Side-chain changes in a nanobody against a DUF3874 protein

The target was a DUF3874 domain-containing protein from Bacteroidaceae.

Target sequence: MEEGVEFEVLVLQQYCEQWLPAKEVTDYTVFKTSQQIQDELSEMVDISINDITFNLLKIGFKIAINPEGKPAWMMQRR

Starting nanobody, numbered sequentially along the chain: EVQLVESGGGVVQPGGSLRLSCAASGSSISTYDLYWYRQAAGIERELIATILSDGSTKYVDSVKGRFTISRDNSENTMYLQMNSLRAEDTGLYYCAALRFTDDSFREYWGQGTLVTVSS

This is the structural model for those sequences.
């Protein structure tokens, strides 16, 4: 059964409502790794890194290397 | 370095089927997560399906039950079986190979193969 995955995806989608995909680095760009997103959501849902990656790509978020040298999602607060 | 080439696109009637291939060269794709995207005219490129290096798959709702992604690591090739095709499936189909490590991100794209669904 995949029913629990659907609920976790809805919670992730609500999280993403406060963020816009960024296409480039600007003064307003916020970097969040998939691990950071998982940690921020962990009190509400247990969502896998693979589900986070798939759904953020589906929404249109892009990956870049953050200032610490790690792959992270480029975001901008609404 | 990985080079990706899509093939198998063409013109098909609604309800028909096509099988797309994404052949890789340069390096093995066995450690890569693989993706199909499509782009209709006037729209941003959209993700439709993925098959991860461990073989697990995910699909967007609009193609679930109609499309099947698969990979053959021994042939260094990914496939997309498209059944029950609809006019809205028309577009340019791209394959991509992505690999994340702790300190790097690798991303390779094909040039696309055109699928036209029309009567």
């Amino acid at each position: 059964m995949e029913e629990g995955v659907e609920f976790e995806v809805l919670v992730l989608q609500q999280y993403c409502e406060q963020w816009l995909p960024a296409k480039e680095v600007t003064d307003y760009t916020v970097f969040k790794t998939s691990q950071q997103i998982q940690d921020e959501l962990s009190e509400m849902v247990d969502i896998s890194i693979n589900d986070i990656t798939f759904n953020l790509l589906k929404i249109g978020f892009k990956i870049a290397i953050n200032p610490e040298g790690k792959p992270a999602w480029m975001m901008q607060r609404r | 370095e990985v080079q990706l080439v899509e093939s198998g696109g063409g013109v098909v009637q609604p309800g028909g089927s096509l099988r797309l291939s994404c052949a890789a060269s340069g390096s093995s794709i066995s450690t890569y997560d693989l993706y199909w995207y499509r782009q209709a005219a006037g729209i941003e490129r959209e993700l439709i399906a993925t098959i991860l290096s461990d073989g697990s798959t995910k699909y967007v709702d609009s193609v679930k039950g109609r499309f099947t992604i698969s990979r053959d690591n021994s042939e260094n090739t990914m496939y997309l079986q498209m059944n029950s095709l609809r006019a809205e499936d028309t577009g340019l189909y791209y394959c991509a190979a992505l690999r994340f490590t702790d300190d790097s991100f690798r991303e390779y794209w094909g040039q696309g193969t055109l699928v036209t669904v029309s009567s």

All structures and binding effects described here were predicted by computation, and none was measured in an experiment.

The first round combined two changes to the nanobody, Lys58Tyr in CDR2 and Phe100Leu in CDR3. Lys58 had formed a salt bridge with the target's Asp51 and rested against its Asn50 and Phe54, while Phe100 had touched the target's Thr53 and Ile63. Predicted binding was weaker than for the starting design, which remained the current lead. The variant could not be placed reliably on the target, and either change might have been responsible.

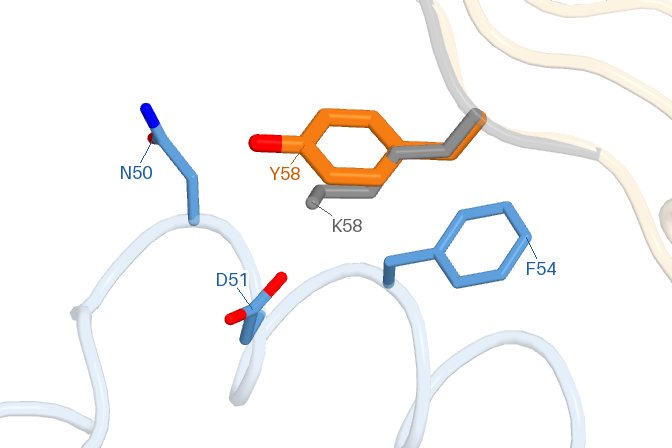
Lys58Tyr overlaid on the earlier pose, with the old side chain in gray, the new one in orange, and target Asn50, Asp51 and Phe54 in blue. The close-ups each come from a single predicted structure, whose polar contacts are dashed; some don't hold up in repeat predictions, and the text doesn't count them.

Round two made Lys58Leu alone, replacing the partner of target Asp51 with an uncharged, branched side chain. This was predicted to destabilize the complex. No dependable pose emerged, but a likely explanation was that leucine could mimic only the hydrocarbon stem of lysine and offered nothing to a negatively charged neighbor.

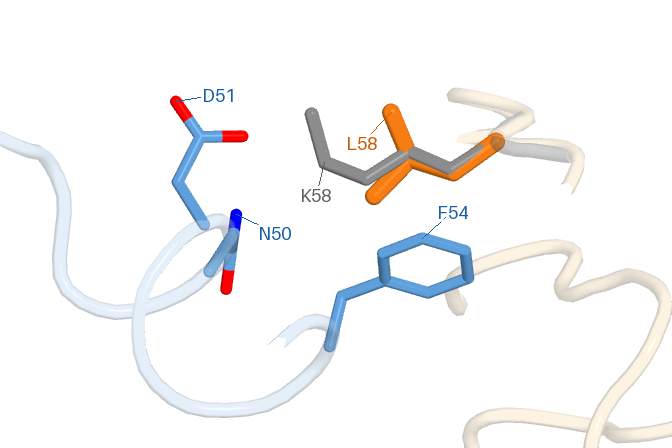
Lys58Leu on the earlier pose, beside target Asn50, Asp51 and Phe54.

Round three made Phe100Leu alone, removing the ring that lay against target Thr53 and Ile63. Predicted binding was stronger, and the variant became the current lead. Leu100 kept the contact with Ile63 and exchanged Thr53 for target Pro71, suggesting that a smaller, branched side chain fitted this nonpolar patch better. The result also pointed to Lys58Tyr as the costly half of round one.

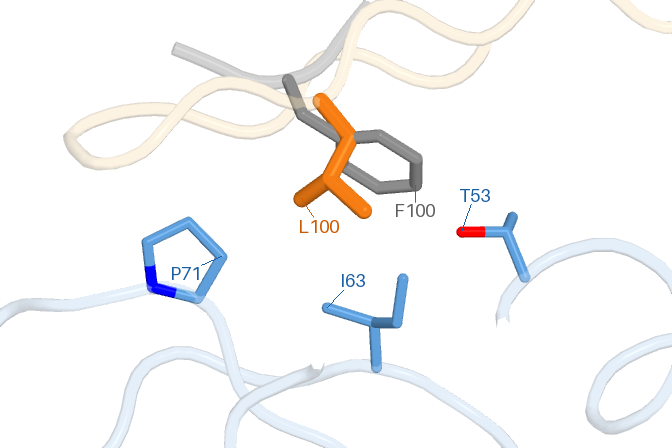
Phe100Leu with target Thr53, Ile63 and Pro71.

With Leu100 carried forward, round four introduced Asp103Trp and Ser104Tyr in CDR3. Asp103 had made a salt bridge with target Lys70, and Ser104 had only grazed target Pro71. The pair was predicted to destabilize the complex greatly. The new contacts were uncertain, though the loss of a charge pair and the bulk of two adjacent aromatic residues were both plausible causes.

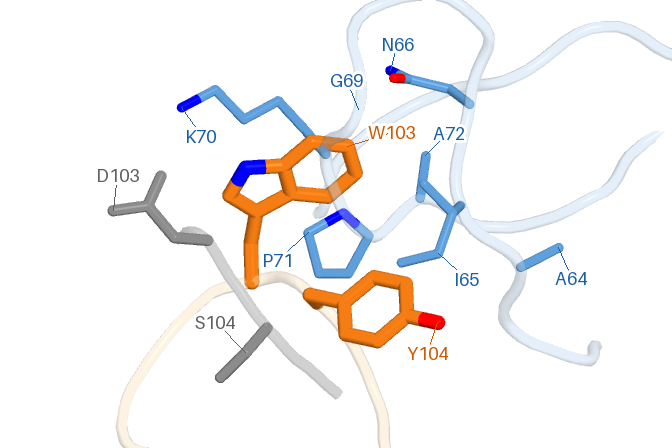
Asp103Trp and Ser104Tyr on the earlier pose, near target residues including Ile65, Lys70 and Pro71.

In round five, Leu100Phe put the ring back where leucine met target Ile63 and Pro71, and Ser104Val replaced the serine at the edge of that proline. Predicted binding was much weaker, with no trustworthy pose. Undoing round three probably accounted for some of the loss, but the valine's share could not be separated out.

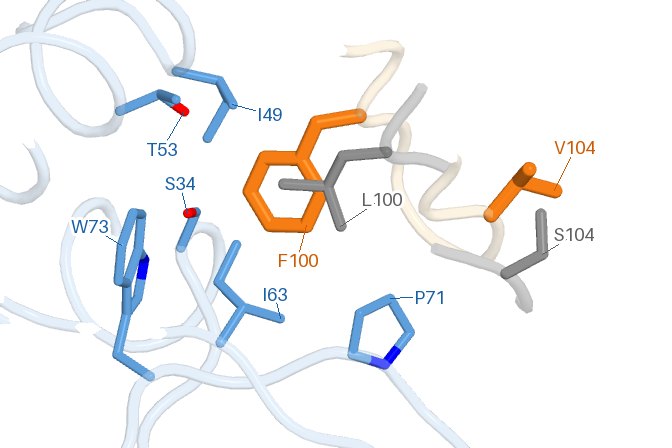
Leu100Phe and Ser104Val among target residues including Thr53, Ile63, Pro71 and Trp73.

Round six turned to CDR2 with Thr50Met, at a threonine that sat against target Phe54. The longer side chain gave weaker predicted binding. Methionine still touched Phe54, so the contacts did not explain the difference. Perhaps the space beside the ring suited a compact residue better than a long, flexible one.

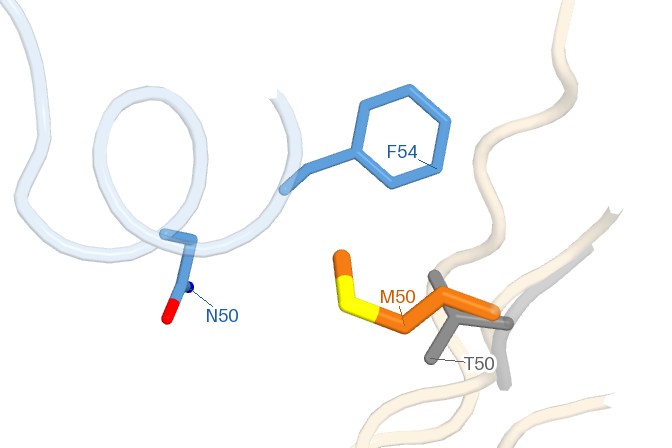
The nanobody's Thr50Met beside target Asn50 and Phe54.

Nearby in CDR2, round seven made Leu52Tyr, where leucine had leaned on target Asn50. Predicted binding was essentially unchanged, and the current lead kept its leucine. Tyrosine preserved the contact and added a hydrogen bond to the backbone of Asn50. That bond may only have repaid the cost of taking the polar groups away from water.

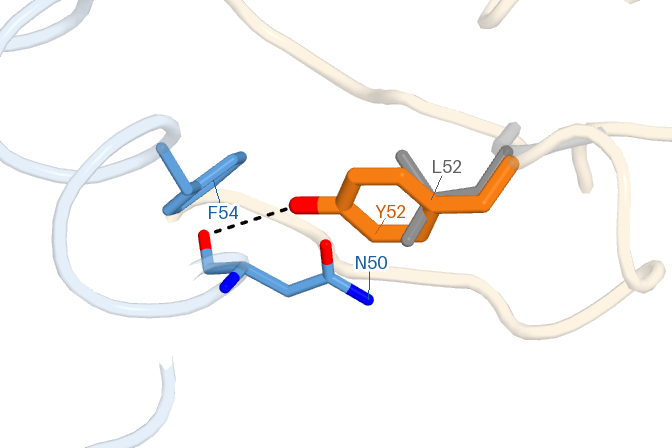
Leu52Tyr with target Asn50 and Phe54.

Round eight tested Asp103Leu, exchanging the acidic partner of target Lys70 for a nonpolar residue of similar shape. This single change made predicted binding much weaker. Although the variant had no reliable pose, the similar size of the two side chains suggested that losing the carboxylate mattered more than any crowding.

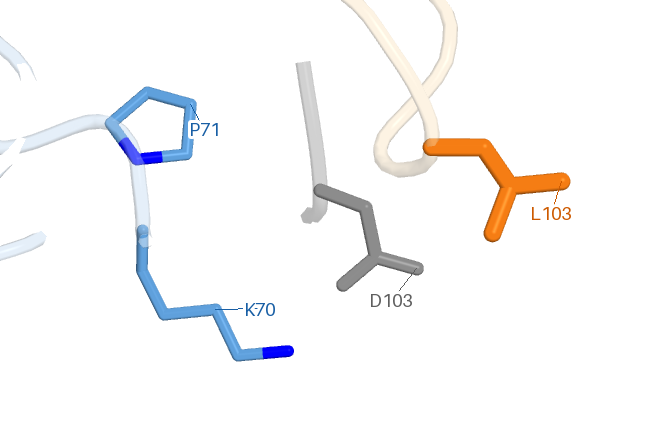
Asp103Leu on the earlier pose, next to target Lys70 and Pro71.

Round nine paired Tyr35Phe in CDR1 with Thr50Asp in CDR2. Tyr35 had contacted target Leu57, and Thr50 had contacted Phe54, one turn away on the same target helix. Together the changes were predicted to destabilize the complex, and the new arrangement was unclear. A charge beside the nonpolar Phe54 could have been unfavorable, as could the loss of the tyrosine hydroxyl.

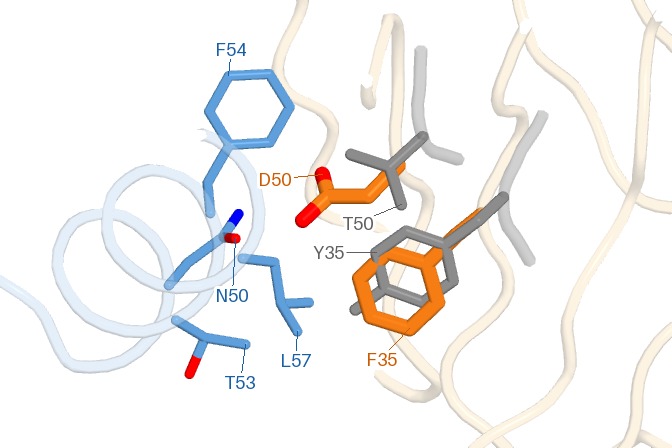
Tyr35Phe and Thr50Asp with target Asn50, Thr53, Phe54 and Leu57.

Asp103Gln and Phe105Ile came together in round ten. The aspartate had paired with target Lys70, while the Phe105 ring had lain against target Ile63 and Pro71. Predicted binding came out weaker, and the new contacts could not be assigned. Glutamine lacked the negative charge and isoleucine offered less surface than the ring, so either could have loosened the hold of CDR3.

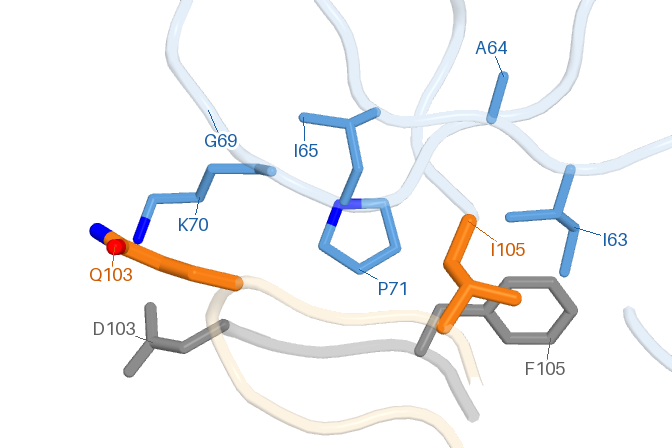
Asp103Gln and Phe105Ile near target residues including Ile63, Lys70 and Pro71.

Round eleven applied Lys58Leu to the current lead, again removing the salt bridge to target Asp51, this time with Leu100 present. The change was predicted to destabilize the complex severely. No pose could be trusted, but a loss in both backgrounds strengthened the inference that a positive charge belonged here.

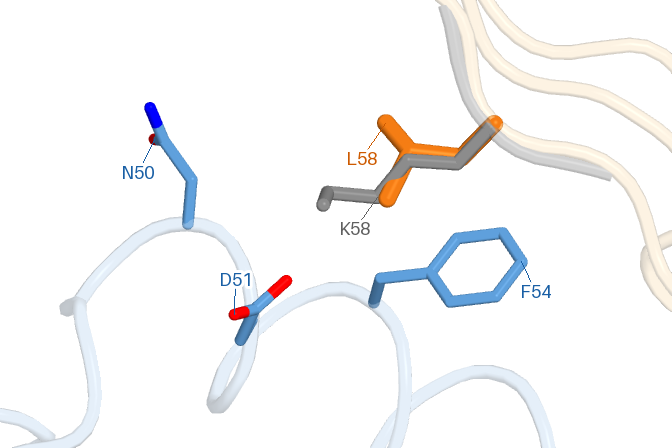
Lys58Leu overlaid on the earlier pose, with target Asn50, Asp51 and Phe54.

Round twelve combined Lys58Asn, at the same site facing target Asp51, with Thr101Ile, at a CDR3 residue that had just brushed target Pro71. Much weaker predicted binding followed, and the geometry was unresolved. Asparagine was polar but probably too short and too neutral to stand in for lysine, although a cost from Thr101Ile could not be excluded.

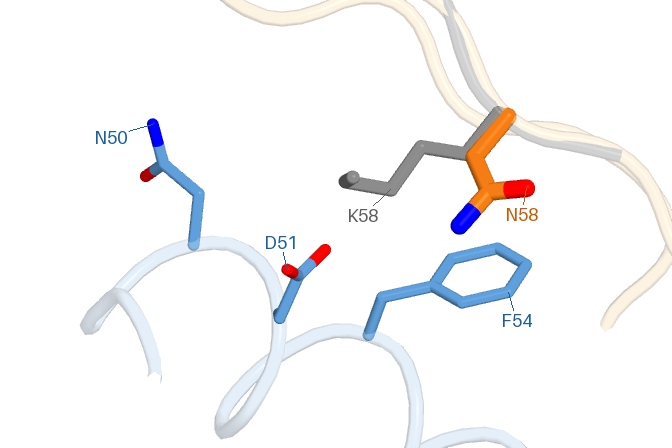
Lys58Asn on the earlier pose, facing target Asn50, Asp51 and Phe54.

In round thirteen, Ser104Leu enlarged the serine that made glancing contact with target Pro71. Predicted binding stayed about the same, and the change was not kept. Leucine scarcely reached Pro71 either, so its extra nonpolar surface apparently found little to cover.

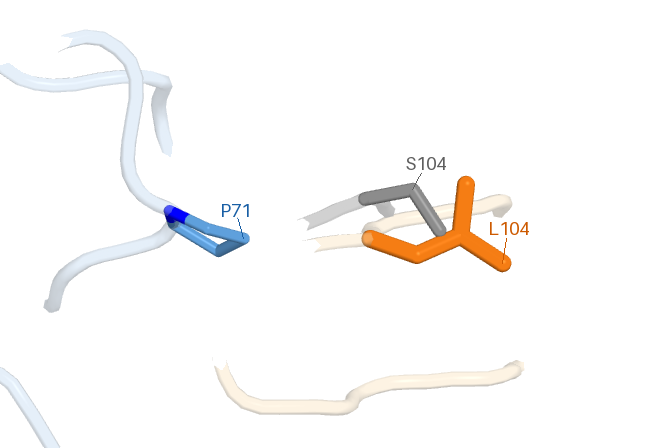
Ser104Leu beside target Pro71.

Round fourteen made Lys58Asp, reversing the charge of the residue that paired with target Asp51. Predicted binding was far weaker than for the current lead. The variant's placement was uncertain, but an attraction had probably given way to repulsion between two carboxylates, and the short side chain would have had less to lay against target Phe54.

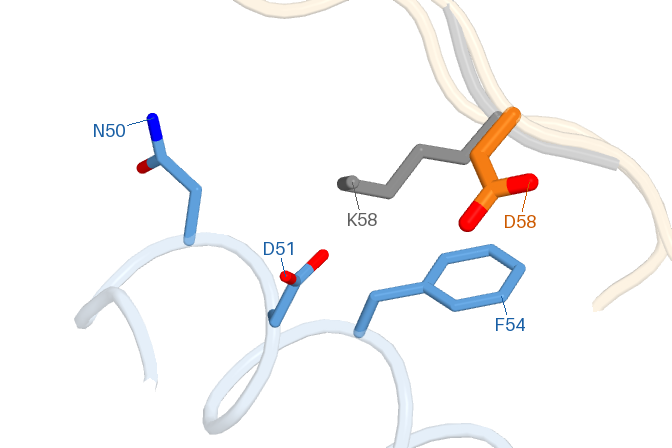
Lys58Asp on the earlier pose, near target Asn50, Asp51 and Phe54.

Round fifteen joined Tyr59Lys in CDR2 to Phe105Ile in CDR3. Tyr59 had been at the fringe of target Phe54, whereas Phe105 had pressed on target Ile63 and Pro71. The combination was predicted to destabilize the complex sharply and gave no clear pose. Both variants containing Phe105Ile had now lost ground, hinting that the ring was useful, though neither tested that change alone.

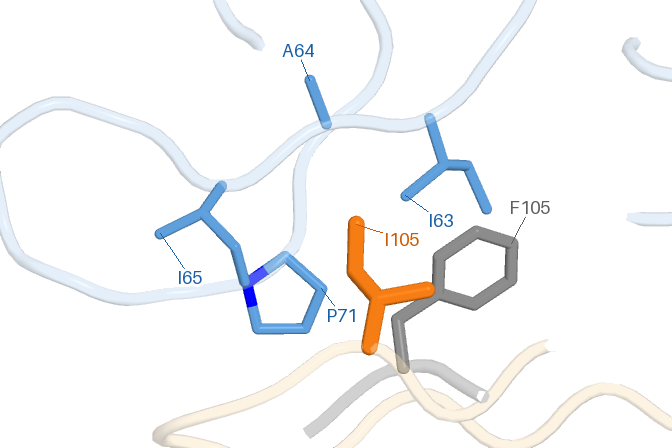
Phe105Ile with target Ile63, Ala64, Ile65 and Pro71.

Round sixteen made Leu52Phe, at the leucine resting on target Asn50. This was predicted to stabilize the complex, and the variant, with Phe52 and Leu100, became the current lead. Phenylalanine touched the same residue, so the contacts alone did not account for the gain. A flat ring may have covered Asn50 more fully, without the cost of partly burying the hydroxyl that tyrosine had carried.

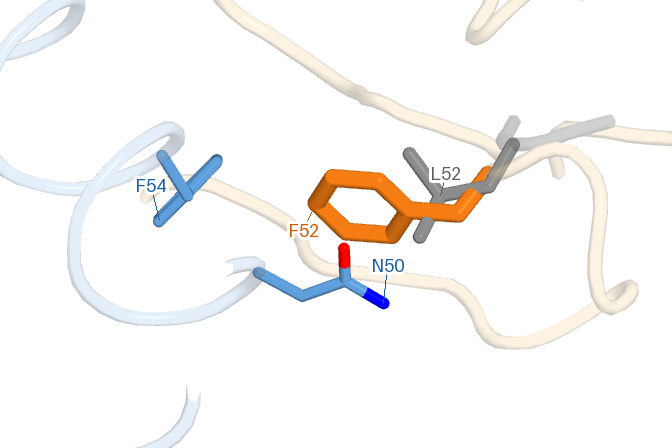
Leu52Phe with target Asn50 and Phe54.

Round seventeen added Lys58Arg and Leu100Ile. In the current lead, Lys58 had bridged to target Asp51 and touched Phe54, and Leu100 had sat against target Ile63 and Pro71. Predicted binding was stronger, and both changes were kept. Arg58 retained the salt bridge and the Phe54 contact, and Ile100 retained both nonpolar partners. Elsewhere, the salt bridge to target Lys70 passed from the nanobody's Asp103 to its Asp102. Each change preserved the chemistry of its site and may have refined the fit, but neither could be credited separately.

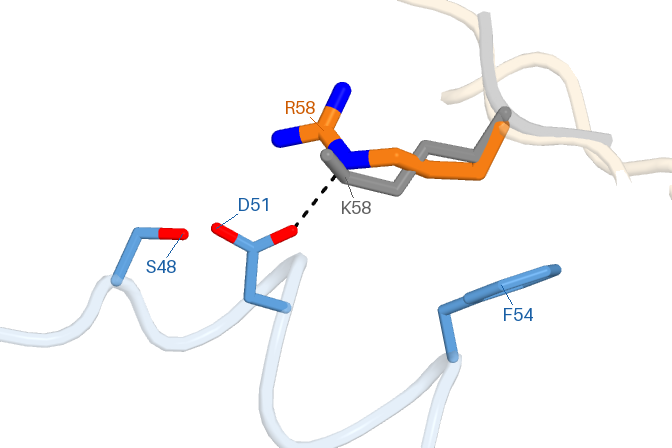
Lys58Arg with target Ser48, Asp51 and Phe54.

That variant was the best of the series, differing from the start by Leu52Phe, Lys58Arg and Phe100Ile. Its predicted binding was much stronger than that of the starting design, and its interface was modelled with moderate confidence.

Final nanobody: EVQLVESGGGVVQPGGSLRLSCAASGSSISTYDLYWYRQAAGIERELIATIFSDGSTRYVDSVKGRFTISRDNSENTMYLQMNSLRAEDTGLYYCAALRITDDSFREYWGQGTLVTVSS

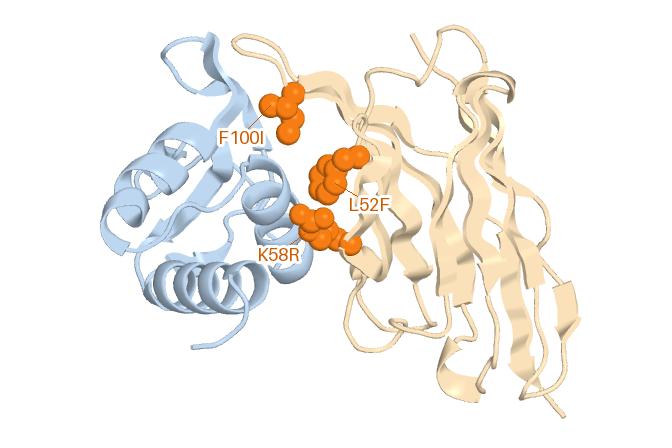
The whole final complex, with the target in pale blue, the nanobody in pale orange and the side chains that differ from the start as orange spheres.

On the target's helix, the predictions favored a long, positively charged side chain at nanobody position 58, paired with target Asp51 and lying against Phe54. Lysine and arginine both served, while every variant with a neutral or acidic residue there fared worse. Phenylalanine did best at position 52, against target Asn50, and threonine was preferred to methionine at position 50. The nanobody's Tyr35, Leu47 and Val60 completed this face, between them covering the target's Phe54, Leu57 and Lys58.

On the target's strands, the predictions favored a branched aliphatic residue, leucine or isoleucine, at nanobody position 100 and, less certainly, phenylalanine at 105, both against target Ile63 and Pro71. They also favored keeping the acidic Asp102 and Asp103 near target Lys70, although only Asp103 was ever varied. The main things to avoid were removing the charges that faced target Asp51 and Lys70 and returning phenylalanine to position 100. Extra bulk at the peripheral position 104 brought no predicted benefit.